# Minibinder design against Heliorestis FliJ

The target is the flagellar protein FliJ from Heliorestis.

Target sequence: MMKPFTFKLQRPLDLKEKEEAHLKSELQRQRNRVEDCQRMIEENKQAMTEALIECKKMQEPYFDVSQRLLFPYYWHRLQETEAELHQQLAQEQEKEQALQEQLMKTMRDRKVLEKLRDKHLTAYKKEALREEQIILDEIALNRFMAKDKGE

Starting binder: NREKKRKRLSKATDALVKVLKKNQKELDKAKKTGDPDKYKRVAKTAGKKANAAIDAVLEVMSQ

A model of the two together, with the target as the first chain:
């Protein structure tokens, strides 16, 4: 007799869950992009350190003069790359922060809907118990009336 | 912090590049004399100056 539980806002809840899963996936991809930028910065720093070590070798008396003349240009390129990578990292971090804020908002909206569903489910369970008690009282009354008539 | 470190690195790098450019001019001048002993003396002095500048950059990078 009692109808199964249904939640009137189940479709909005399902949509928020889908949106949350999508944002989590996008956020992970964006975090991977941030990590890639950080890795490139470390690689460039290693290249700069190695370039300085090689520059020291260029100062030996028997070293090839042509390579000595190229070092300032190579070093300048490494410096430009470092500046570009730090700028890119800042941009990717801004994107990550924006996605994180969107995900947090979606999670809060989902939790509100879940709380409402929990409240409605609790009310449904109370009504189910009330209906069961009515049936049990009817059974007890019928047994009382049957006992009284049987004499 | 990072901004202060970047300024120190830029200054040390500029000094290194200046030293390398000045060293090359002195080596070219010494080579034109045709005196191999003078070239060796200039190269040794240039190497010491370059190594000091390189070490200064390395020190900033390590901090």
């Amino acid at each position: 007799m009692m109808k199964p539980f249904t939640f009137k806002l189940q479709r909005p809840l399902d949509l928020k869950e889908k949106e949350e899963a999508h944002l989590k996936s996008e956020l992970q991809r964006q975090r991977n992009r941030v990590e890639d930028c950080q890795r490139m910065i470390e690689e460039n720093k290693q290249a700069m350190t190695e370039a300085l070590i090689e520059c020291k070798k260029m100062q030996e008396p028997y070293f090839d003069v042509s390579q000595r003349l190229l070092f300032p240009y190579y070093w300048h390129r490494l410096q430009e790359t470092e500046a570009e990578l730090h700028q890119q990292l800042a941009q990717e971090q801004e994107k990550e922060q924006a996605l994180q804020e969107q995900l947090m908002k979606t999670m809060r909206d989902r939790k509100v809907l879940e709380k409402l569903r929990d409240k409605h489910l609790t009310a449904y369970k109370k009504e189910a118990l009330r209906e069961e008690q009515i049936i049990l009282d009817e059974i007890a009354l019928n047994r009382f009336m049957a006992k009284d008539k049987g004499e | 912090n990072r901004e202060k470190k970047r300024k120190r690195l830029s200054k040390a790098t500029d000094a290194l590049v200046k030293v390398l450019k000045k060293n090359q001019k002195e080596l070219d001048k010494a080579k034109k004399t045709g005196d191999p002993d003078k070239y060796k003396r200039v190269a040794k002095t240039a190497g010491k100056k370059a190594n000091a500048a390189i070490d200064a950059v390395l020190e900033v990078m390590s901090q």

All structures and binding outcomes here were computed with a model, and none was measured.

## Round 1

L16->I/N51->R/M61->E produced a large predicted loss against the starting design, the initial baseline. The variant could not be placed reliably on the target. In the baseline, binder L16 had rested on target F71 and binder M61 on target M48 and T49, while binder N51 only grazed target K56 and Q59. A charged glutamate may have suited the largely nonpolar site at 61 poorly, but any of the replacements could have been responsible.

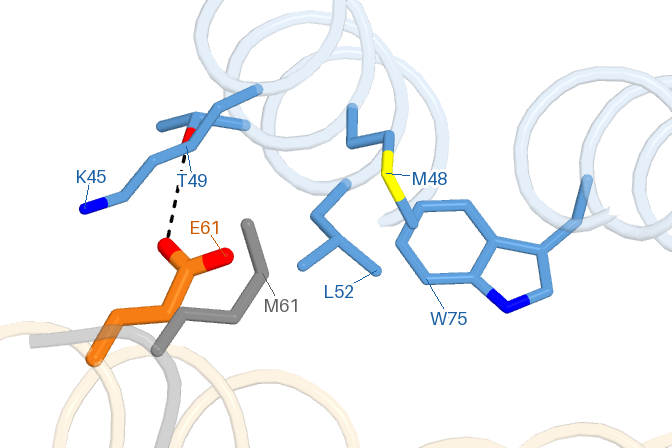
M61->E near target M48 and T49, with the old side chain in gray, the new one in orange and target residues in blue. Only one of the repeated predictions is pictured each time, with dashes for its possible hydrogen bonds; the text follows the consensus of the predictions, so the two can differ.

## Round 2

N51->Q/L58->A was a much poorer predicted binder. Again, no dependable bound structure emerged. Binder L58, on the second helix, had lain against target L52, which alanine would struggle to reach. Lost packing was a plausible cause, though the longer amide at binder position 51 was not tested separately.

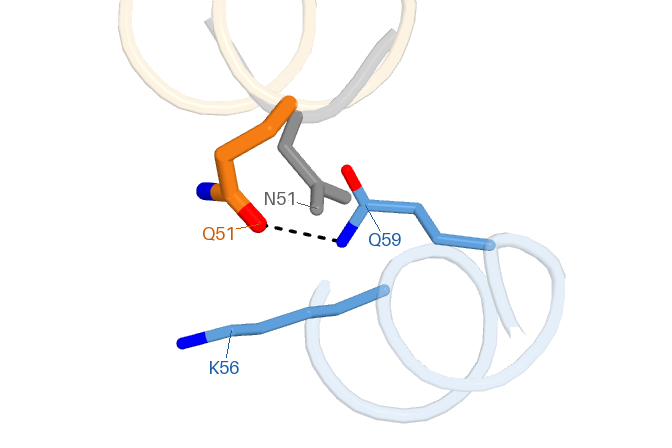
N51->Q beside target K56 and Q59.

## Round 3

A50->T/M61->Q scored far below the baseline. Its position on the target was uncertain. Binder A50 had sat against target Q59, where a branched threonine might have been crowded. Glutamine at 61 kept roughly the length of methionine but offered target M48 a polar end, as glutamate had in round 1.

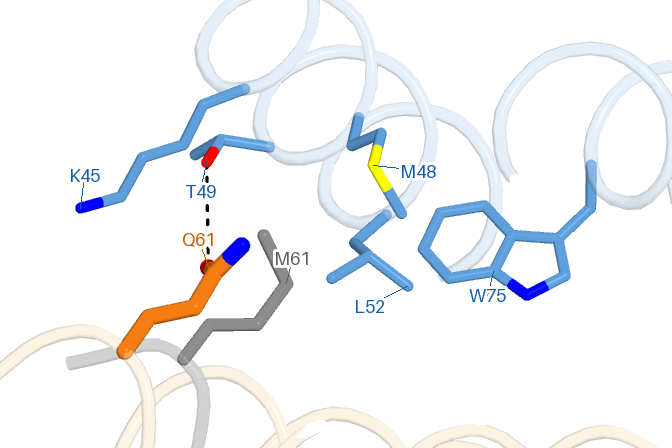
M61->Q with target K45, M48, T49, L52 and W75.

## Round 4

R6->N/L27->Y left predicted binding about the same, and neither replacement was kept. On the first binder helix, R6 had only brushed target A83, and asparagine found no stable partner. Tyrosine at 27 leaned on target R68, which leucine had scarcely reached. Aromatic rings often pack well against arginine, but this contact brought no net benefit.

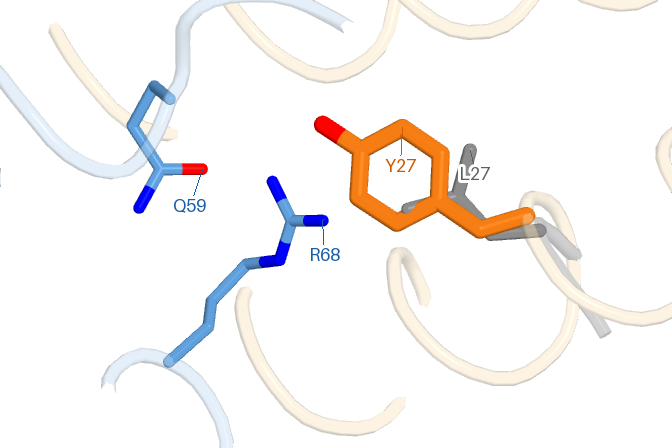
L27->Y near target Q59 and R68.

## Round 5

R6->A/I54->L was predicted to weaken binding. Alanine at binder position 6 lost only the marginal contact with target A83, and leucine at 54 met the same target residues as isoleucine: L52, C55 and K56. The contacts therefore did not explain the loss. Since R6 had been replaceable in round 4, suspicion fell on the altered branching at 54, although alanine could not be cleared.

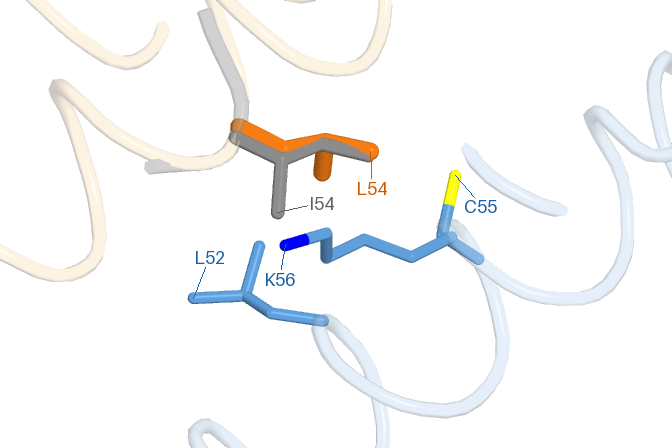
I54->L against target L52, C55 and K56.

## Round 6

L20->R/N51->R/L58->R brought a large predicted loss. The model found no convincing way to seat this variant. Binder L20 had packed against target C55 and F71, and binder L58 against target L52. The replacements put charge on both hydrophobic patches and another arginine near target K56, so burial of charge and repulsion were both possible causes.

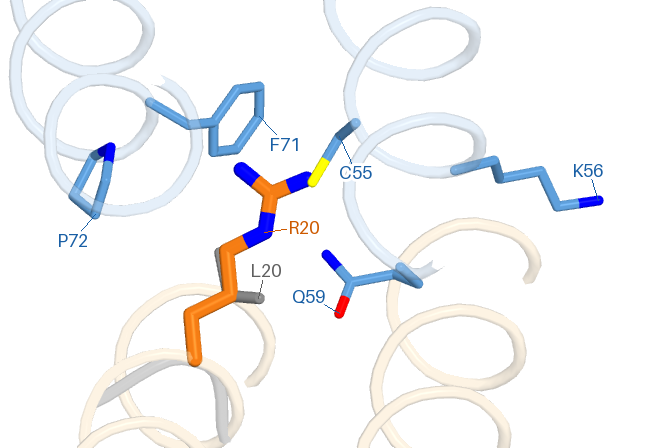
L20->R near target C55 and F71, with the variant superimposed on the baseline's pose.

## Round 7

R2->K/L27->K/I54->M was a far poorer predicted binder. No trustworthy complex was obtained. Binder R2 had hydrogen-bonded to target H86, and lysine at 27 could have brought a like charge near target R68. Methionine at 54 was still hydrophobic, but more flexible than isoleucine. The result was consistent with a shape preference at 54 without establishing one.

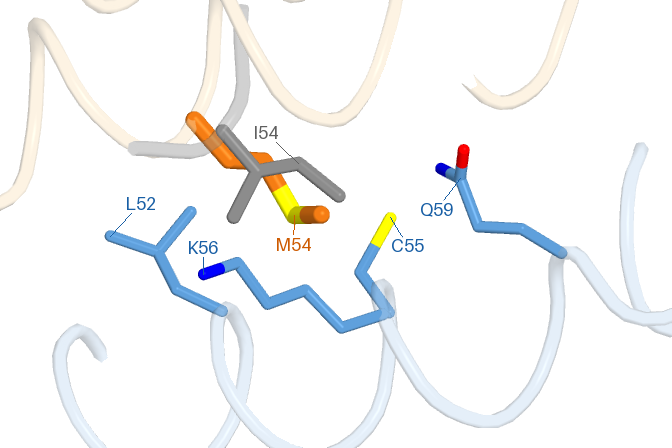
I54->M with target L52, C55, K56 and Q59.

## Round 8

L16->E/M61->I fell far below the baseline in score. Glutamate at binder position 16 traded packing on target F71 for a salt bridge with target R68, and isoleucine at 61 moved from target M48 and T49 to K45 and W75.

The first helix appeared to shift. Binder L20 left target F71 for F63 and R68, binder T13 stopped packing on target Q79, and binder Q24 lost target L69. The new salt bridge apparently could not make up for this rearrangement.

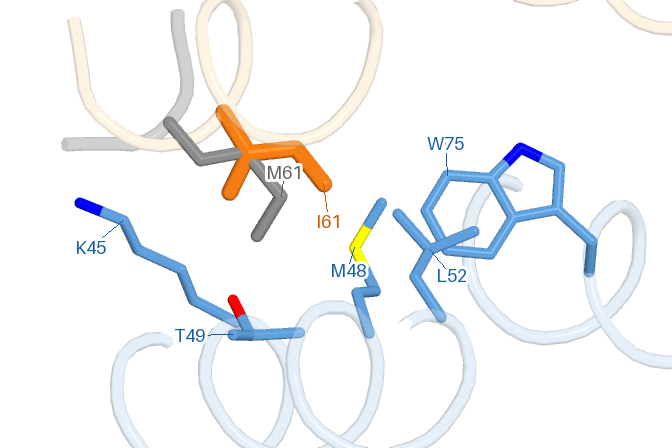
M61->I among target K45, M48, T49 and W75.

## Round 9

T13->D/I54->Y was predicted to weaken binding sharply. The bound arrangement could not be resolved with confidence. Binder T13 had hydrogen-bonded to target W75 and packed on W75 and Q79, so aspartate would have put a charge beside an aromatic ring. Tyrosine at binder position 54 may also have been too bulky for the site at target L52, C55 and K56.

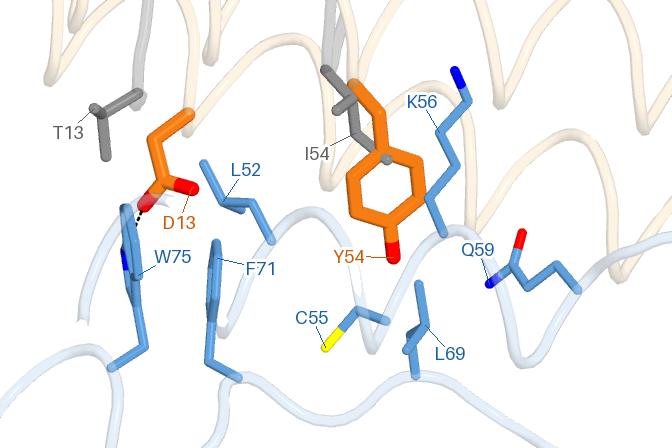
I54->Y and T13->D with target residues including L52, C55, K56 and W75.

## Round 10

R6->K/K18->R/M61->V scored level with the baseline and was not carried forward. Neither new basic residue held a lasting target contact. Valine at binder position 61 packed on target W75 instead of M48 and T49, while binder L58 picked up target T49. Methionine was thus dispensable, and a smaller nonpolar side chain could be accommodated.

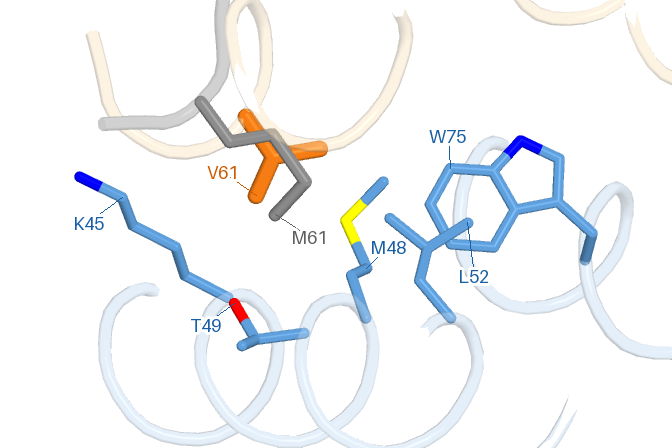
M61->V near target M48, T49 and W75.

## Round 11

V17->M/G47->K was a better predicted binder and became the baseline. Binder V17 had made no consistent contact, whereas the longer methionine reached target F71, P72 and W75, a ring-rich surface suited to a flexible hydrophobic chain. On the second helix, G47 had hardly met target Q59. Lysine packed against it and formed a salt bridge with E60 in the adjoining target loop, and may also have steadied the helix.

Binder T13 lost its packing on target Q79. Both replacements added plausible interactions, and their shares of the gain could not be separated.

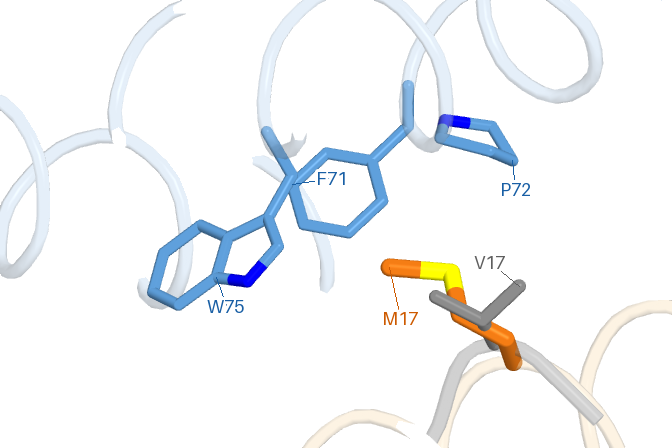
V17->M beside target F71, P72 and W75.

## Round 12

K5->L/L27->F made no appreciable difference to predicted binding, so the baseline stood. Leucine removed the like-charge pairing of binder K5 with target K45 but found no partner of its own. Phenylalanine at 27 lay against target R68, as tyrosine had. Binder Y39 and A43 reached target P61, while binder K47 lost its packing on target Q59. Relieving an apparent repulsion was not enough in this combination.

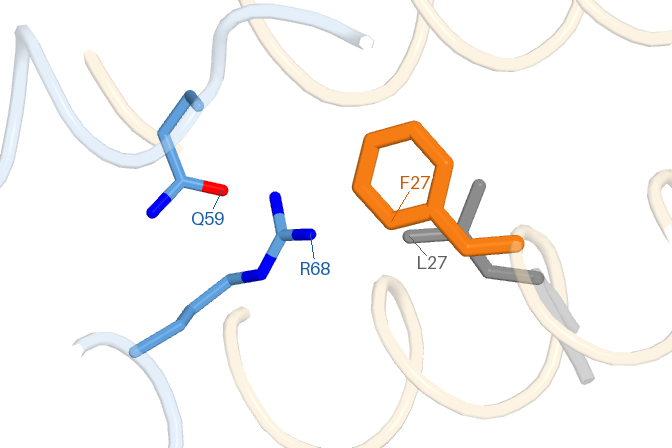
L27->F near target Q59 and R68.

## Round 13

K47->A/V57->R resulted in a predicted loss. Alanine at binder position 47 still touched target Q59 but gave up the salt bridge to E60. Arginine at 57 retained valine's partners, target L52 and W75, while bringing a charge to that hydrophobic surface. Either could have accounted for the decline.

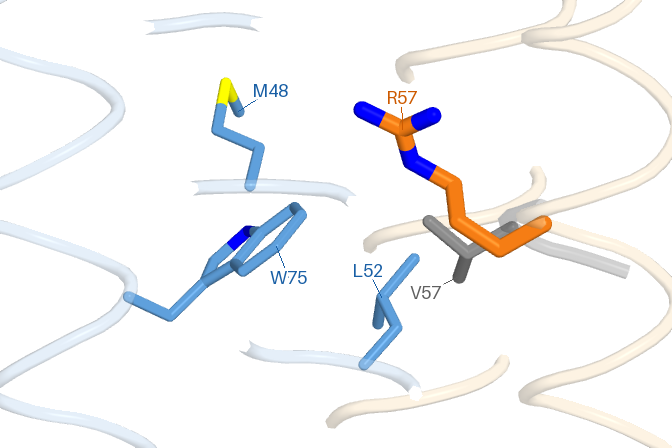
V57->R with target M48, L52 and W75.

## Round 14

D55->A/L58->Q was an equivalent predicted binder and was not adopted. Alanine removed the salt bridge from binder D55 to target K56, suggesting that it was not essential. Glutamine at 58 kept contact with target L52 but not T49. Binder M61 gained target W75, and binder I54 lost target L52. Position 58 could evidently take a polar residue, so reach may have mattered more there than strict hydrophobicity.

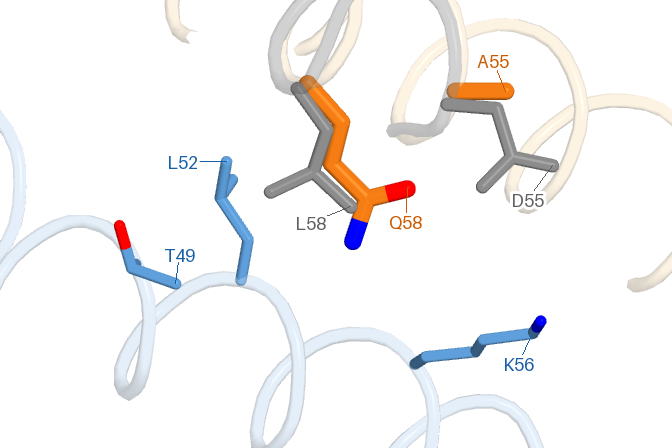
L58->Q and D55->A beside target T49, L52 and K56.

## Round 15

L20->F/L27->D/L58->R scored well below the baseline, a large predicted loss. Phenylalanine at binder position 20 touched target C55 and P72 as well as F71, but binder M17 lost F71, perhaps displaced by the ring. Aspartate at 27 formed no steady contact, despite target R68 nearby.

Arginine at 58 still packed on target L52 but sat close to the like charge of K56, and binder M61 lost target T49. New contacts from binder T13 to target Q79 and binder N51 to target Q59 did not compensate.

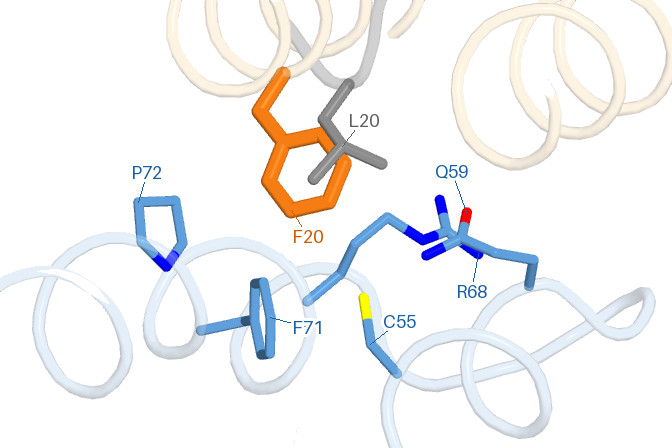
L20->F near target C55, F71 and P72.

## Round 16

T13->R/L16->I/L27->M was predicted to weaken binding greatly. Arginine at binder position 13 packed on target M48 and W75 and formed a salt bridge with E82. However, threonine's hydrogen bond to W75 disappeared, as did the packing of binder V57 on that ring. The contacts at binder positions 16 and 27 stayed faint. Arginine may have crowded target W75, though L16->I had also been part of the large loss in round 1.

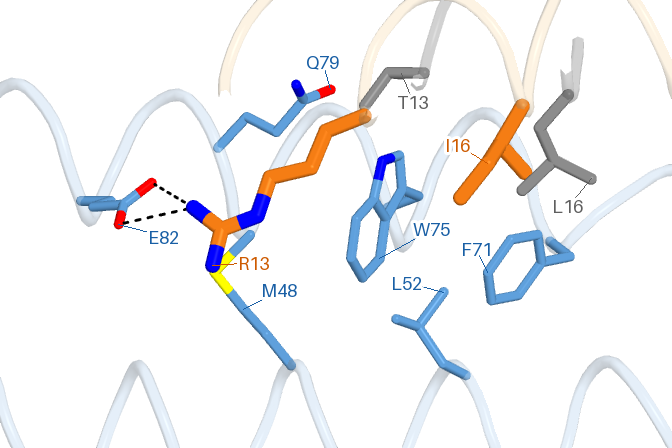
T13->R and L16->I with target M48, F71, W75 and E82.

## Round 17

K5->Y/Q24->E/M61->V delivered a predicted gain and became the new baseline. Tyrosine at binder position 5 removed the like charge near target K45 and lightly touched target E82. Glutamate at 24 turned a hydrogen bond with target R68 into a salt bridge and packed on target L69. Valine at 61 packed on target K45 and M48, with a backbone hydrogen bond to K45.

Binder Y39 and A43 met target Y62 and P61, respectively, while binder T13 stopped packing on target W75. Earlier variants that removed K5 or introduced V61 had scored level, which made E24 an attractive explanation, but it was never isolated.

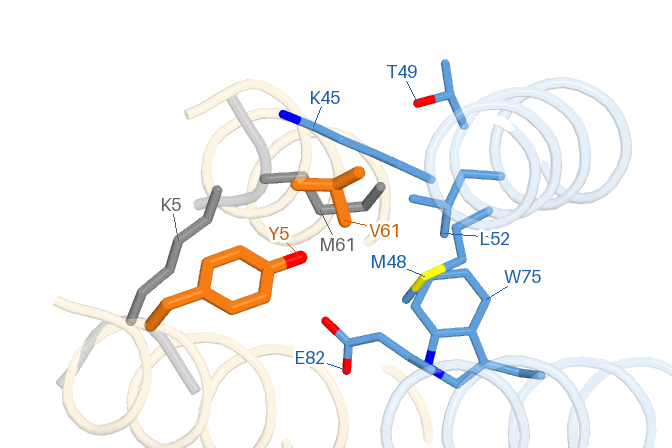
M61->V and K5->Y with target K45, M48 and E82.

## Round 18

R2->Y/L27->I left the prediction essentially unchanged and was set aside. Tyrosine at binder position 2 kept the packing on target H86 but lost arginine's hydrogen bond. Binder Y5 gained packing and a hydrogen bond with target E82, possibly an even trade. Isoleucine at 27, like leucine, only skimmed target R68.

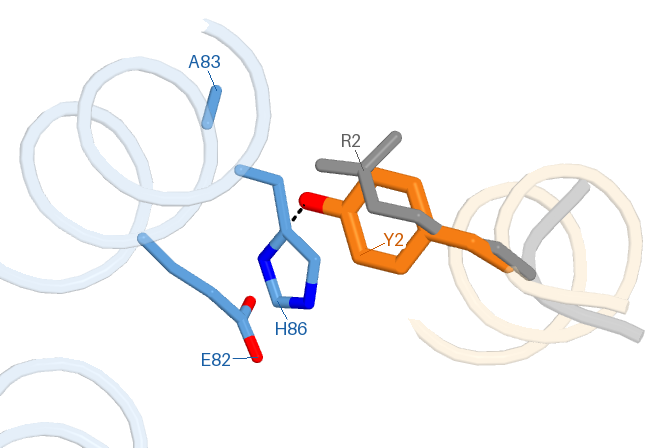
R2->Y near target E82, A83 and H86.

## Round 19

R2->Y/S62->N scored on a par with the baseline, which was retained. Binder Y2 again rested on target H86, and binder Y5 again engaged target E82. Asparagine at binder position 62 added only a glancing contact with target T49 to serine's slight one with K45. The repeated result suggested that the hydrogen bond to target H86 was replaceable.

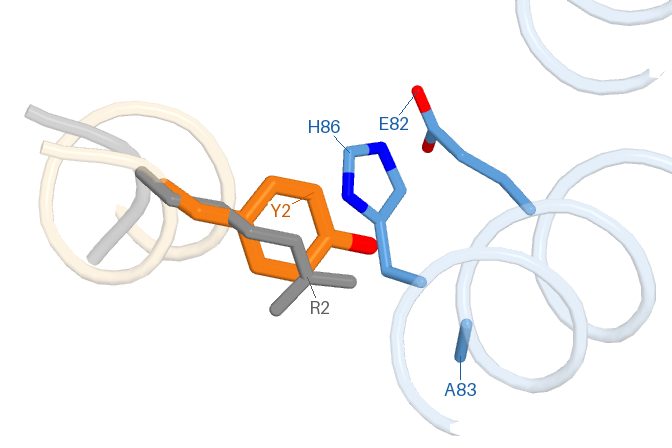
R2->Y with target H86, E82 and A83.

## The final design

The best design came from round 17 and carried K5->Y/V17->M/Q24->E/G47->K/M61->V. It was a far better predicted binder than the start, with a confidently modelled interface.

Final sequence: NREKYRKRLSKATDALMKVLKKNEKELDKAKKTGDPDKYKRVAKTAKKKANAAIDAVLEVVSQ

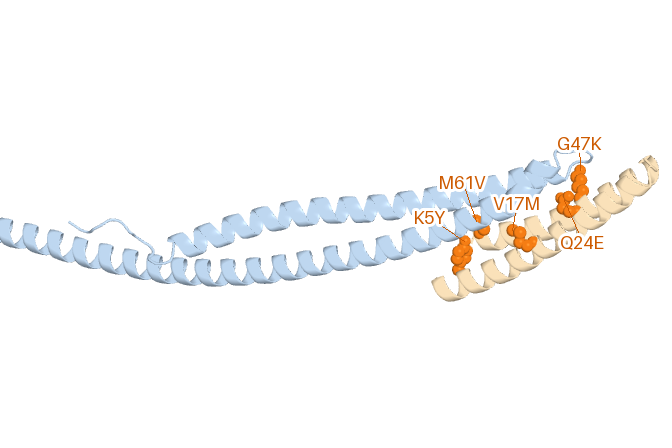
The final complex, with the target in pale blue, the binder in pale orange and side chains that differ from the start as orange spheres.

## What the target wants from a binder

The predictions favored hydrophobic packing on target M48, L52, C55, F71, P72 and W75. On the first binder helix, this came from the long, flexible M17 and from L20, with the small T13 hydrogen-bonding to target W75. On the second, it came from aliphatic I54, V57, L58 and V61, although glutamine was tolerated at 58. Every variant that replaced binder T13, L16, L20, A50, N51, I54 or V57 scored lower. Each carried other replacements too, so these are residues to keep by default, without proof that each is required.

Around that core, the predictions favored complementary charges: lysine at binder position 47 for target E60, and glutamate at 24 for target R68. Binder positions 2, 6, 27 and 55 accepted some replacements but offered no predicted gain.

The results argued against charge at binder positions 13, 16, 20, 57 and 61, against arginine at 51 or 58 near target K56, and against larger or differently branched side chains at 20 and 54. New salt bridges accompanied predicted gains when the hydrophobic core stayed in place, and did not rescue designs in which its packing was disturbed.